A minibinder against a DUF5678 domain protein

The target is a DUF5678 domain-containing protein from a Chloroflexota bacterium, and the sequence used may represent a single domain of it.

Target sequence: MLTVTLKPDMAEQINQMANSNQATAEDFVDSILRQHVRAFRREKIRAESNAFEEQKQSLLDQYRGEYVAVHEGKVIDHDPSLRALHLRVFAKLGHTPVLLKKVTDEPDRVLVFRSPKIVRNGA

The starting design is a minibinder of 90 residues: MELTDEEIIELFYNDIDGIVEWVAKNPKAFKDVLERGDLDIGLDDEQQDLFTFFLDLFEKSGKLYESKSIRKLIEKHPEAFAKIIKEFQQ

The two are predicted to dock like this:
């Protein structure tokens, strides 16, 4: 469990902001922290993806057809099974952001789950 | 609606009920995501459980991962899960 103490001026501002959003201070802070954690994870995974691409030829030489786990710019584990790799990495590093990616020659593709022209769910 | 791998992961992270329904409607697209990897899934225990369940289907492990969170999701989305299981078993 992590507990933090806010300095009085920050605590006052957080209380005012939470009240303006009709939320408790706890819920307001939790929402902000979750947004920050998500942004941090995205940025780390983007960096790991760049590191993967920089090493891609070497990875093809060593791990073609396997999944690799990339952390801090390095391959820390690999497995032909994404499930086995995922479970080992989670057991070792918990919720730490780690890129899991299959090593193939195929270029990355934009996934199209339908032929979008306009976002239909905005109304 | 075209989604990148990052957008699919963001949906997974932000809306676990939504990703279940999306996978049910887009099973082939999700299989392609799993085939490539390029994933950061399992930000909390519920997301971890769901991802493990999908991996059991994807790799045809013969047993599907079970947990309280999976059971609750199936109860919320019975038709979606039935479709997902059927589509991944083909």
């Amino acid at each position: 469990m992590l507990t933090v103490t806010l300095k009085p001026d920050m605590a006052e501002q957080i209380n005012q902001m939470a009240n303006s959003n009709q939320a408790t201070a706890e819920d307001f802070v939790d929402s902000i922290l979750r947004q920050h954690v998500r942004a941090f994870r995205r940025e780390k995974i983007r960096a790991e993806s760049n590191a993967f691409e920089e090493q891609k030829q070497s990875l093809l030489d060593q791990y073609r057809g396997e999944y690799v786990a990339v952390h801090e710019g390095k391959v820390i584990d690999h497995d032909p099974s994404l499930r086995a790799l995922h479970l080992r990495v989670f057991a070792k590093l918990g919720h730490t952001p780690v890129l899991l990616k299959k090593v193939t020659d195929e270029p990355d593709r934009v996934l199209v789950f339908r032929s979008p022209k306009i976002v239909r769910n905005g109304a | 609606m075209e989604l990148t791998d990052e957008e699919i992961i963001e949906l997974f992270y932000n809306d676990i009920d939504g990703i279940v329904e999306w996978v049910a409607k887009n099973p082939k697209a999700f299989k392609d995501v799993l085939e490539r990897g390029d994933l950061d899934i399992g930000l909390d225990d519920e997301q971890q459980d769901l991802f493990t369940f999908f991996l059991d289907l994807f790799e045809k492990s013969g047993k599907l991962y079970e947990s309280k969170s999976i059971r609750k999701l199936i109860e919320k989305h019975p038709e979606a899960f039935a479709k997902i299981i059927k589509e991944f078993q083909q």

The site on the target is rich in positive charge. One helical stretch presents Arg38, Arg41, Arg42 and Arg46, and another carries Leu82, Arg83, His86 and Phe90. A strand runs from Leu99 to Lys102, while Tyr67 lies on another strand and His95, Asp108 and Arg109 lie in loops. The starting binder meets this surface with its first, third and fourth helices, a short strand and the loop that follows it.

All structures here are generated by a model, and the effects on binding are predicted from those structures, not measured. Each mutant is made from the best design so far, the incumbent, and compared with it.

The first mutant, Ala29→Gly, leaves computed binding essentially unchanged. The position lies in the binder's third helix, and neither residue makes a lasting contact with the target. Glycine tends to destabilize helices, but no such cost is evident here. The starting design remains the incumbent.

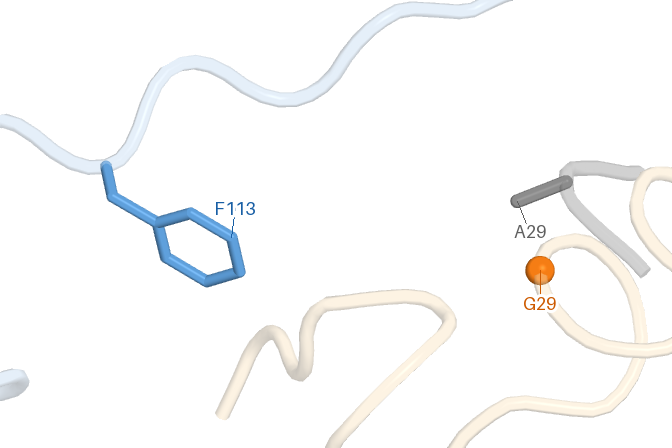
Ala29→Gly and target Phe113, with the old side chain in gray, the new one in orange and target residues in blue. Dashes in these pictures mark polar contacts in a single prediction; the text goes by what most predictions agree on, which may be fewer bonds.

Glu6→Asp/Asp56→Gln is less likely to bind, by the model, and is dropped. In the incumbent, Glu6 of the first helix forms a salt bridge with target Arg46, and Asp56 of the fourth forms one with target Arg83. One replacement shortens an acid and the other removes a charge, so either could weaken its pairing. The model cannot place the mutant reliably, and the two effects cannot be separated.

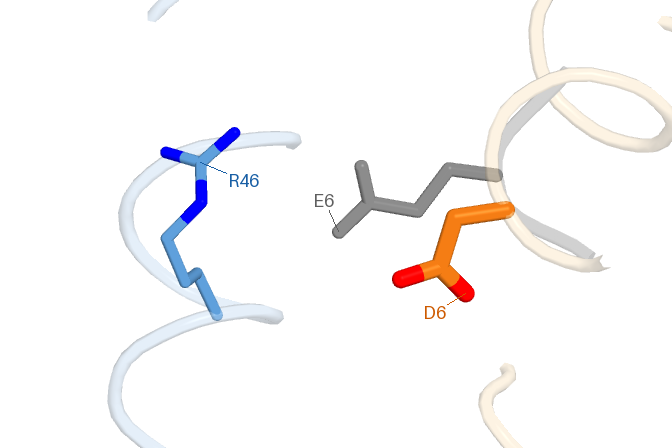
Glu6→Asp near target Arg46, with the mutant laid onto the earlier design's pose.

Tyr13→Leu/Phe58→Ile gives a poorer predicted binder and is set aside. Tyr13, in the binder's first helix, rests against target Arg38, while Phe58, in the fourth, only grazes target Tyr67. Both aromatic rings give way to branched aliphatic groups. Lost packing is a possible cause, but no dependable docked structure emerges to show where.

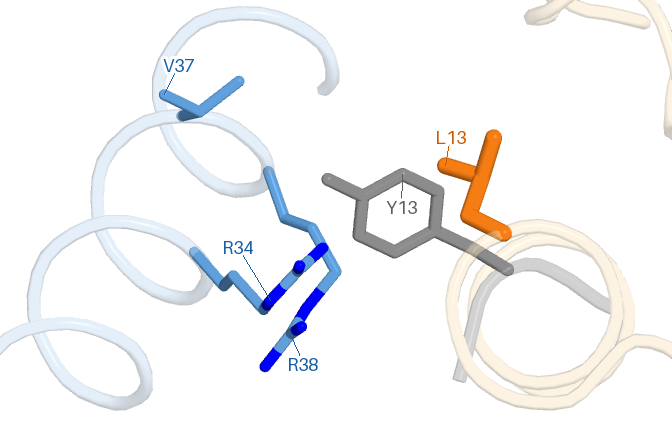
Tyr13→Leu beside target Arg34, Val37 and Arg38.

With Leu3→Met/Leu55→Trp, computed binding goes down, and the incumbent stays. The binder's Leu3 sits in a loop and hardly reaches target Leu111, whereas Leu55, in the fourth helix, nestles against target Leu82, Arg83 and His86. Tryptophan may be too bulky for that space, although the mutant's position on the target is uncertain and the methionine could contribute.

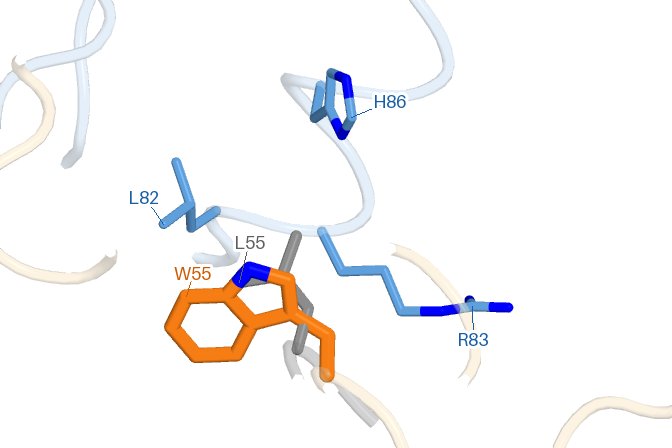
Leu55→Trp among target Leu82, Arg83 and His86.

Glu35→Asp is computed to be neutral and is not adopted. This third-helix residue keeps its backbone hydrogen bond to target Tyr67 and its salt bridge with target Lys102, giving up only its packing against the lysine. The shorter acid appears to reach well enough.

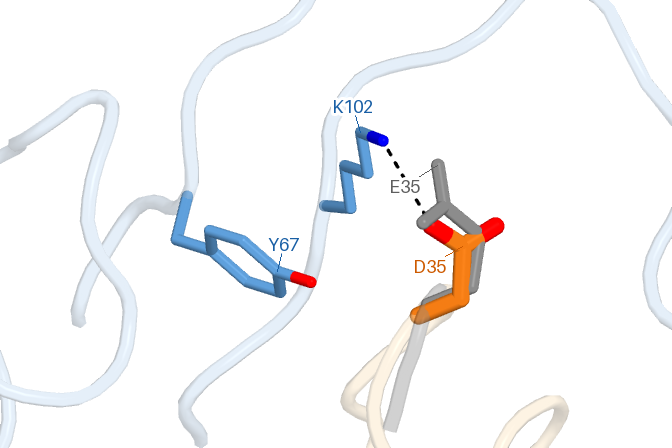
Glu35→Asp with target Tyr67 and Lys102.

Glu59→Val is computed to be unfavorable and is discarded. From the binder's fourth helix, Glu59 hydrogen-bonds to target Ser81 and to the backbone of target Leu82 and Arg83. A carboxylate is well suited to capping the exposed backbone amides at the start of a helix, and valine's side chain cannot accept hydrogen bonds. No reliable pose is found, but as the replacement stands alone, the decline belongs to this position.

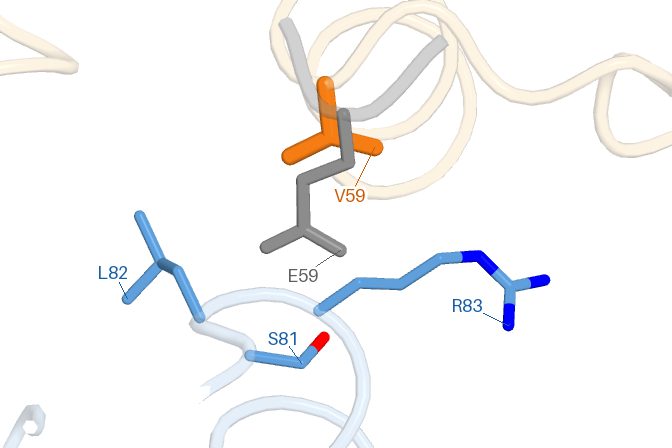
Glu59→Val facing target Ser81, Leu82 and Arg83.

The mutant Glu35→Asp/Asp56→Ile is a poorer predicted binder, so the incumbent holds. The model again fails to settle on a docked arrangement. Since Asp35 is tolerated alone, suspicion falls on Ile56, which cannot form the salt bridge with target Arg83. Both mutants that remove the binder's charge at position 56 fare worse, suggesting that the arginine needs an acidic partner.

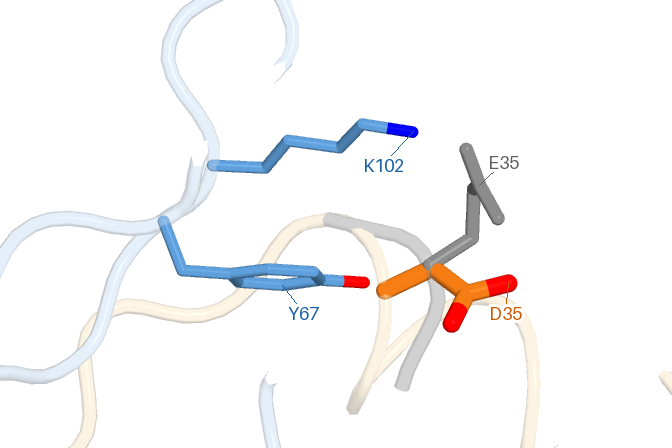
Glu35→Asp near target Tyr67 and Lys102, with the mutant laid onto the earlier design's pose.

Asp38→Asn/Gln48→His is more likely to bind, by the model, and becomes the incumbent. Asp38, on the binder's strand, forms a salt bridge with target Lys101 but also lies near the like charge of target Asp108. Asparagine gives up both the attraction and the repulsion, while keeping the backbone hydrogen bond to target Leu100 and the packing on Lys101. In the fourth helix, His48 preserves the glutamine's hydrogen bond to target His86 and its contact with Phe90. Relief of repulsion is a plausible explanation, though neither replacement is tested alone.

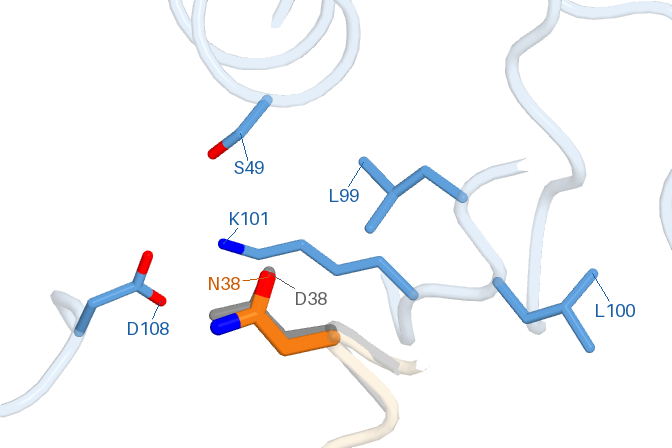
Asp38→Asn with target Leu100, Lys101 and Asp108.

Computed binding goes down sharply with Gly37→Tyr/Gly42→Asp, which is rejected. The glycines sit in loops on either side of the binder's strand. Gly37 skims target Tyr67 and Leu100 through Lys102, and the backbone of Gly42 hydrogen-bonds to target His95. Glycine fits tight spaces and allows unusual turns, so a side chain at either position may disturb the strand. The mutant cannot be positioned with any assurance.

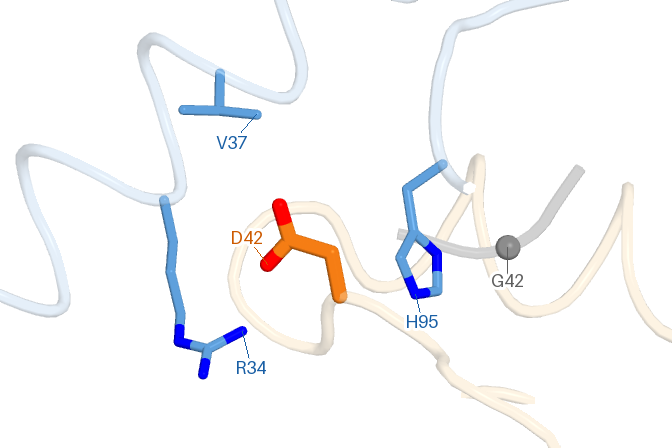
Gly42→Asp near target Arg34, Val37 and His95, with the mutant laid onto the earlier design's pose.

Tyr13→Glu/Asp40→Trp is about as likely to bind as the incumbent, by the model, and is not kept. Glu13 trades packing on target Arg38 and Arg41 for a salt bridge with target Arg42. On the binder's strand, Trp40 retains contact with target Ile45 but loses the aspartate's salt bridge with Arg41 and its packing on Pro97. Other contacts lapse too, including the backbone bond from binder Asn38 to target Leu100. Gains and losses may offset one another, though the contacts alone would suggest a decline.

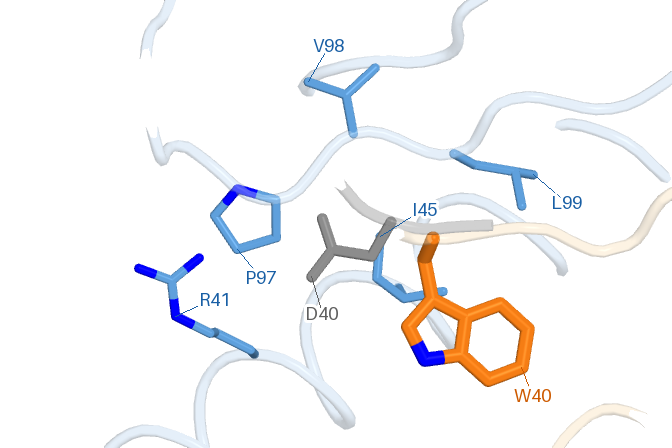
Asp40→Trp with target Arg41, Ile45 and Pro97.

Asp45→Ala/Glu59→Trp makes a much poorer predicted binder and goes no further. Both positions are in the binder's fourth helix. Ala45 loses the aspartate's hydrogen bond to target His95, and Trp59 merely leans on target Arg83, without the glutamate's hydrogen bonds. The binder shifts, forming some new contacts but breaking its first helix's salt bridges with target Arg38 and Arg46. This agrees with the valine mutant on the value of Glu59, although Ala45 may share responsibility.

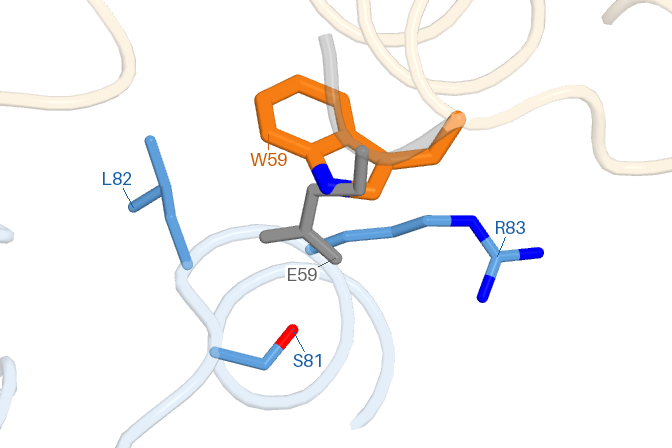
Glu59→Trp facing target Ser81, Leu82 and Arg83.

Tyr13→Ile/Leu39→Gly is computed to be unfavorable, leaving the incumbent in place. Ile13 still touches target Arg41 but no longer packs on Arg38. On the binder's strand, Gly39 loses the backbone hydrogen bond that leucine makes with target Leu100, and the salt bridge from binder Glu6 to target Arg46 also disappears. Glycine's flexibility may loosen the strand pairing, showing how a side chain can matter to a backbone contact.

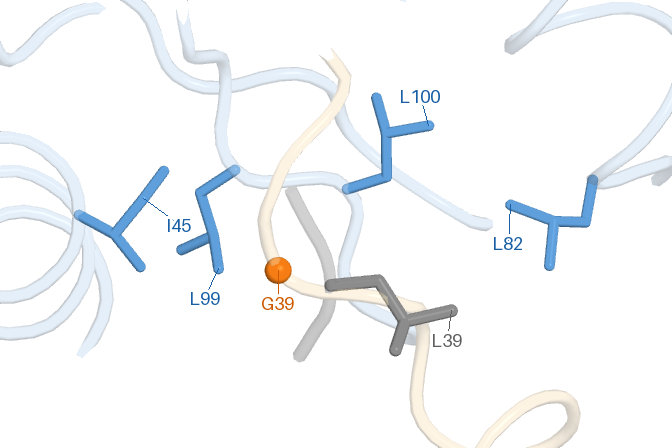
Leu39→Gly with target Leu82, Leu99 and Leu100.

Leu34→Ala/Leu55→Glu is far less likely to bind, by the model, and is abandoned. Leu34, in the binder's third helix, packs on target Leu82 and hydrogen-bonds through its backbone to target Tyr67. Alanine loses the bond and scarcely reaches the leucine. Glu55 keeps the old packing partners and even adds a hydrogen bond to target His86, yet salt bridges from the first helix are lost. Stripping hydrophobic cover from target Leu82 and placing a charge beside it may outweigh the new bond.

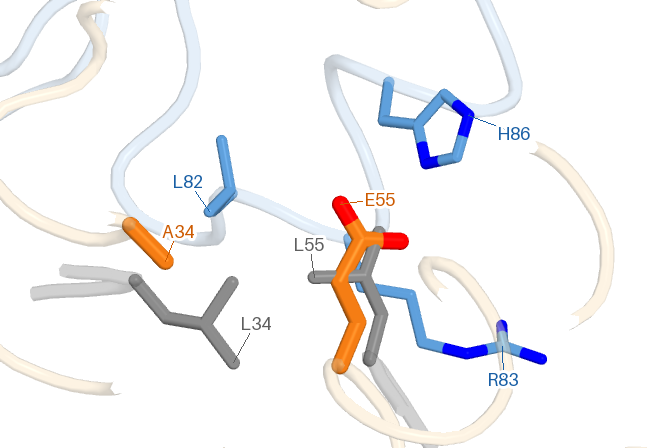
Leu34→Ala and Leu55→Glu around target Leu82, Arg83 and His86.

With Tyr13→Phe/Leu43→Met, computed binding goes up, and this mutant takes over as the incumbent. Phe13 keeps an aromatic ring against target Arg38 but loses contact with Arg41. In the loop after the binder's strand, Leu43 contributes a backbone hydrogen bond to target His95, whereas Met43 lies against target Val37, Arg38 and Arg41. Binder Glu2 also gains a salt bridge with target Arg109. Flexible methionine may fit well along the arginines' aliphatic stems, but the credit belongs to the pair.

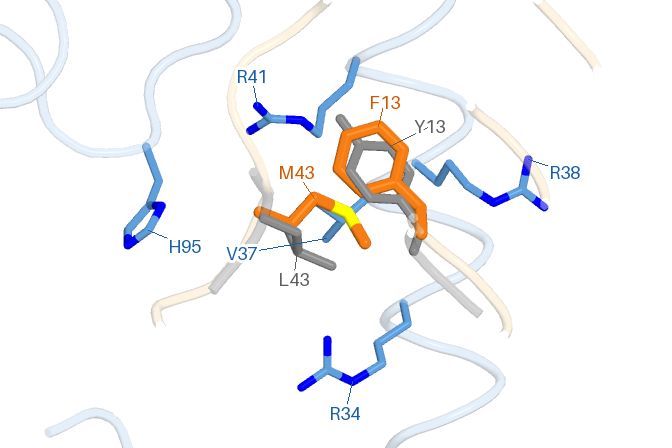
Tyr13→Phe and Leu43→Met with target Val37, Arg38, Arg41 and His95.

Ile41→Ser yields a better predicted binder and is carried forward. In the same binder loop, isoleucine packs on target His86, Val89 and Leu100 and hydrogen-bonds through its backbone to target Arg41. Serine stays against Leu100, hydrogen-bonds to His86 and pairs its backbone with target Val98. Nearby, binder Asn38 gains a hydrogen bond to target Lys101 and binder Leu39 packs on target Leu82, while the fourth helix gives up some contacts with the target's histidines. This single replacement accounts for the gain, perhaps because a small polar residue lets the strand pairing extend.

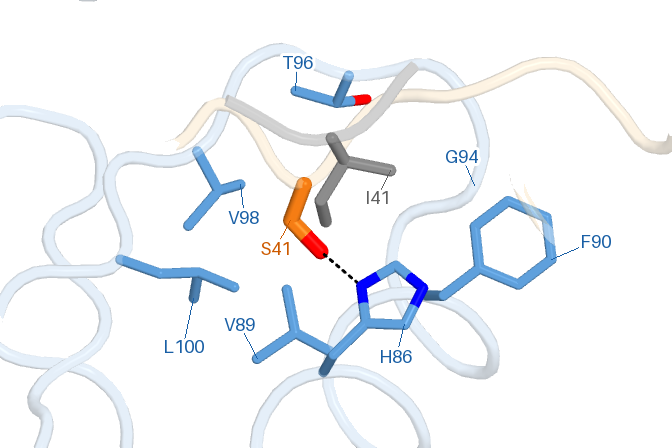
Ile41→Ser with target His86, Val89, Val98 and Leu100.

Asp32→Ser leaves computed binding much as it was, and the incumbent is retained. Asp32, in the binder's third helix, forms a salt bridge with target Arg109 in the starting design but by now only brushes it. Serine makes no steady contact, so there is apparently little to lose.

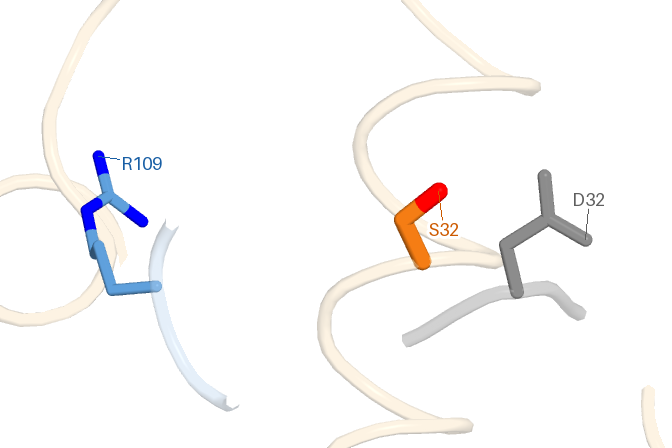
Asp32→Ser near target Arg109.

The best design overall carries Tyr13→Phe/Asp38→Asn/Ile41→Ser/Leu43→Met/Gln48→His. It is a far better predicted binder than the starting design, and its interface is modelled with confidence.

Final sequence: MELTDEEIIELFFNDIDGIVEWVAKNPKAFKDVLERGNLDSGMDDEQHDLFTFFLDLFEKSGKLYESKSIRKLIEKHPEAFAKIIKEFQQ

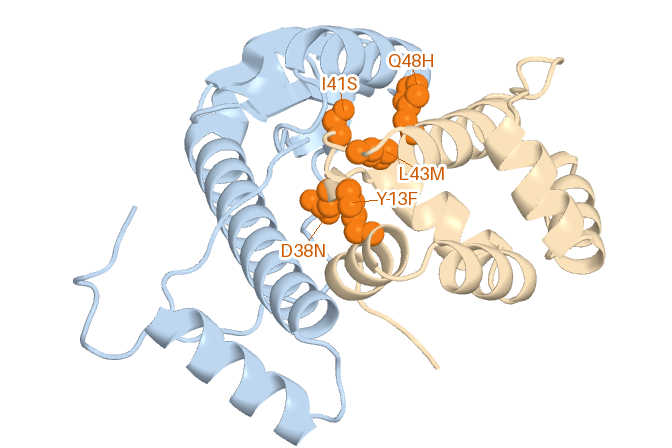
The final complex, with the target in pale blue, the binder in pale orange and side chains that differ from the start as orange spheres.

Against this target, the predictions favor a binder that pairs its backbone with the target's strand, through Arg36 to target Lys102, Asn38 and Leu39 to target Leu100, and Ser41 to target Val98. Position 41 does best with a small hydrogen-bonding side chain, and a neutral amide appears to suit position 38, near target Asp108. Around this core, binder acids meet the target's bases: Glu2 with Arg109, Glu6 with Arg46, Glu10 with Arg42, Glu35 with Lys102, Asp40 with Arg41 and Asp56 with Arg83. The binder's Glu59 supplies hydrogen-bond acceptors at target Ser81 through Arg83, and its leucines 34, 39 and 55 cover target Leu82. Binder Met43, His48 and Phe51 gather around target His86, the methionine having changed partners in the final model. Phe13 accompanies a gain but makes no steady contact there.

The predictions most directly disfavor a nonpolar residue at binder position 59, followed by loss of the acid at 56. On the weaker evidence of paired replacements, they also argue against bulk or charge at 55, trimming the leucines at 34 and 39, and adding side chains to glycines 37 and 42. Binder positions 29 and 32 tolerate the replacements tried, and either acid serves at 35.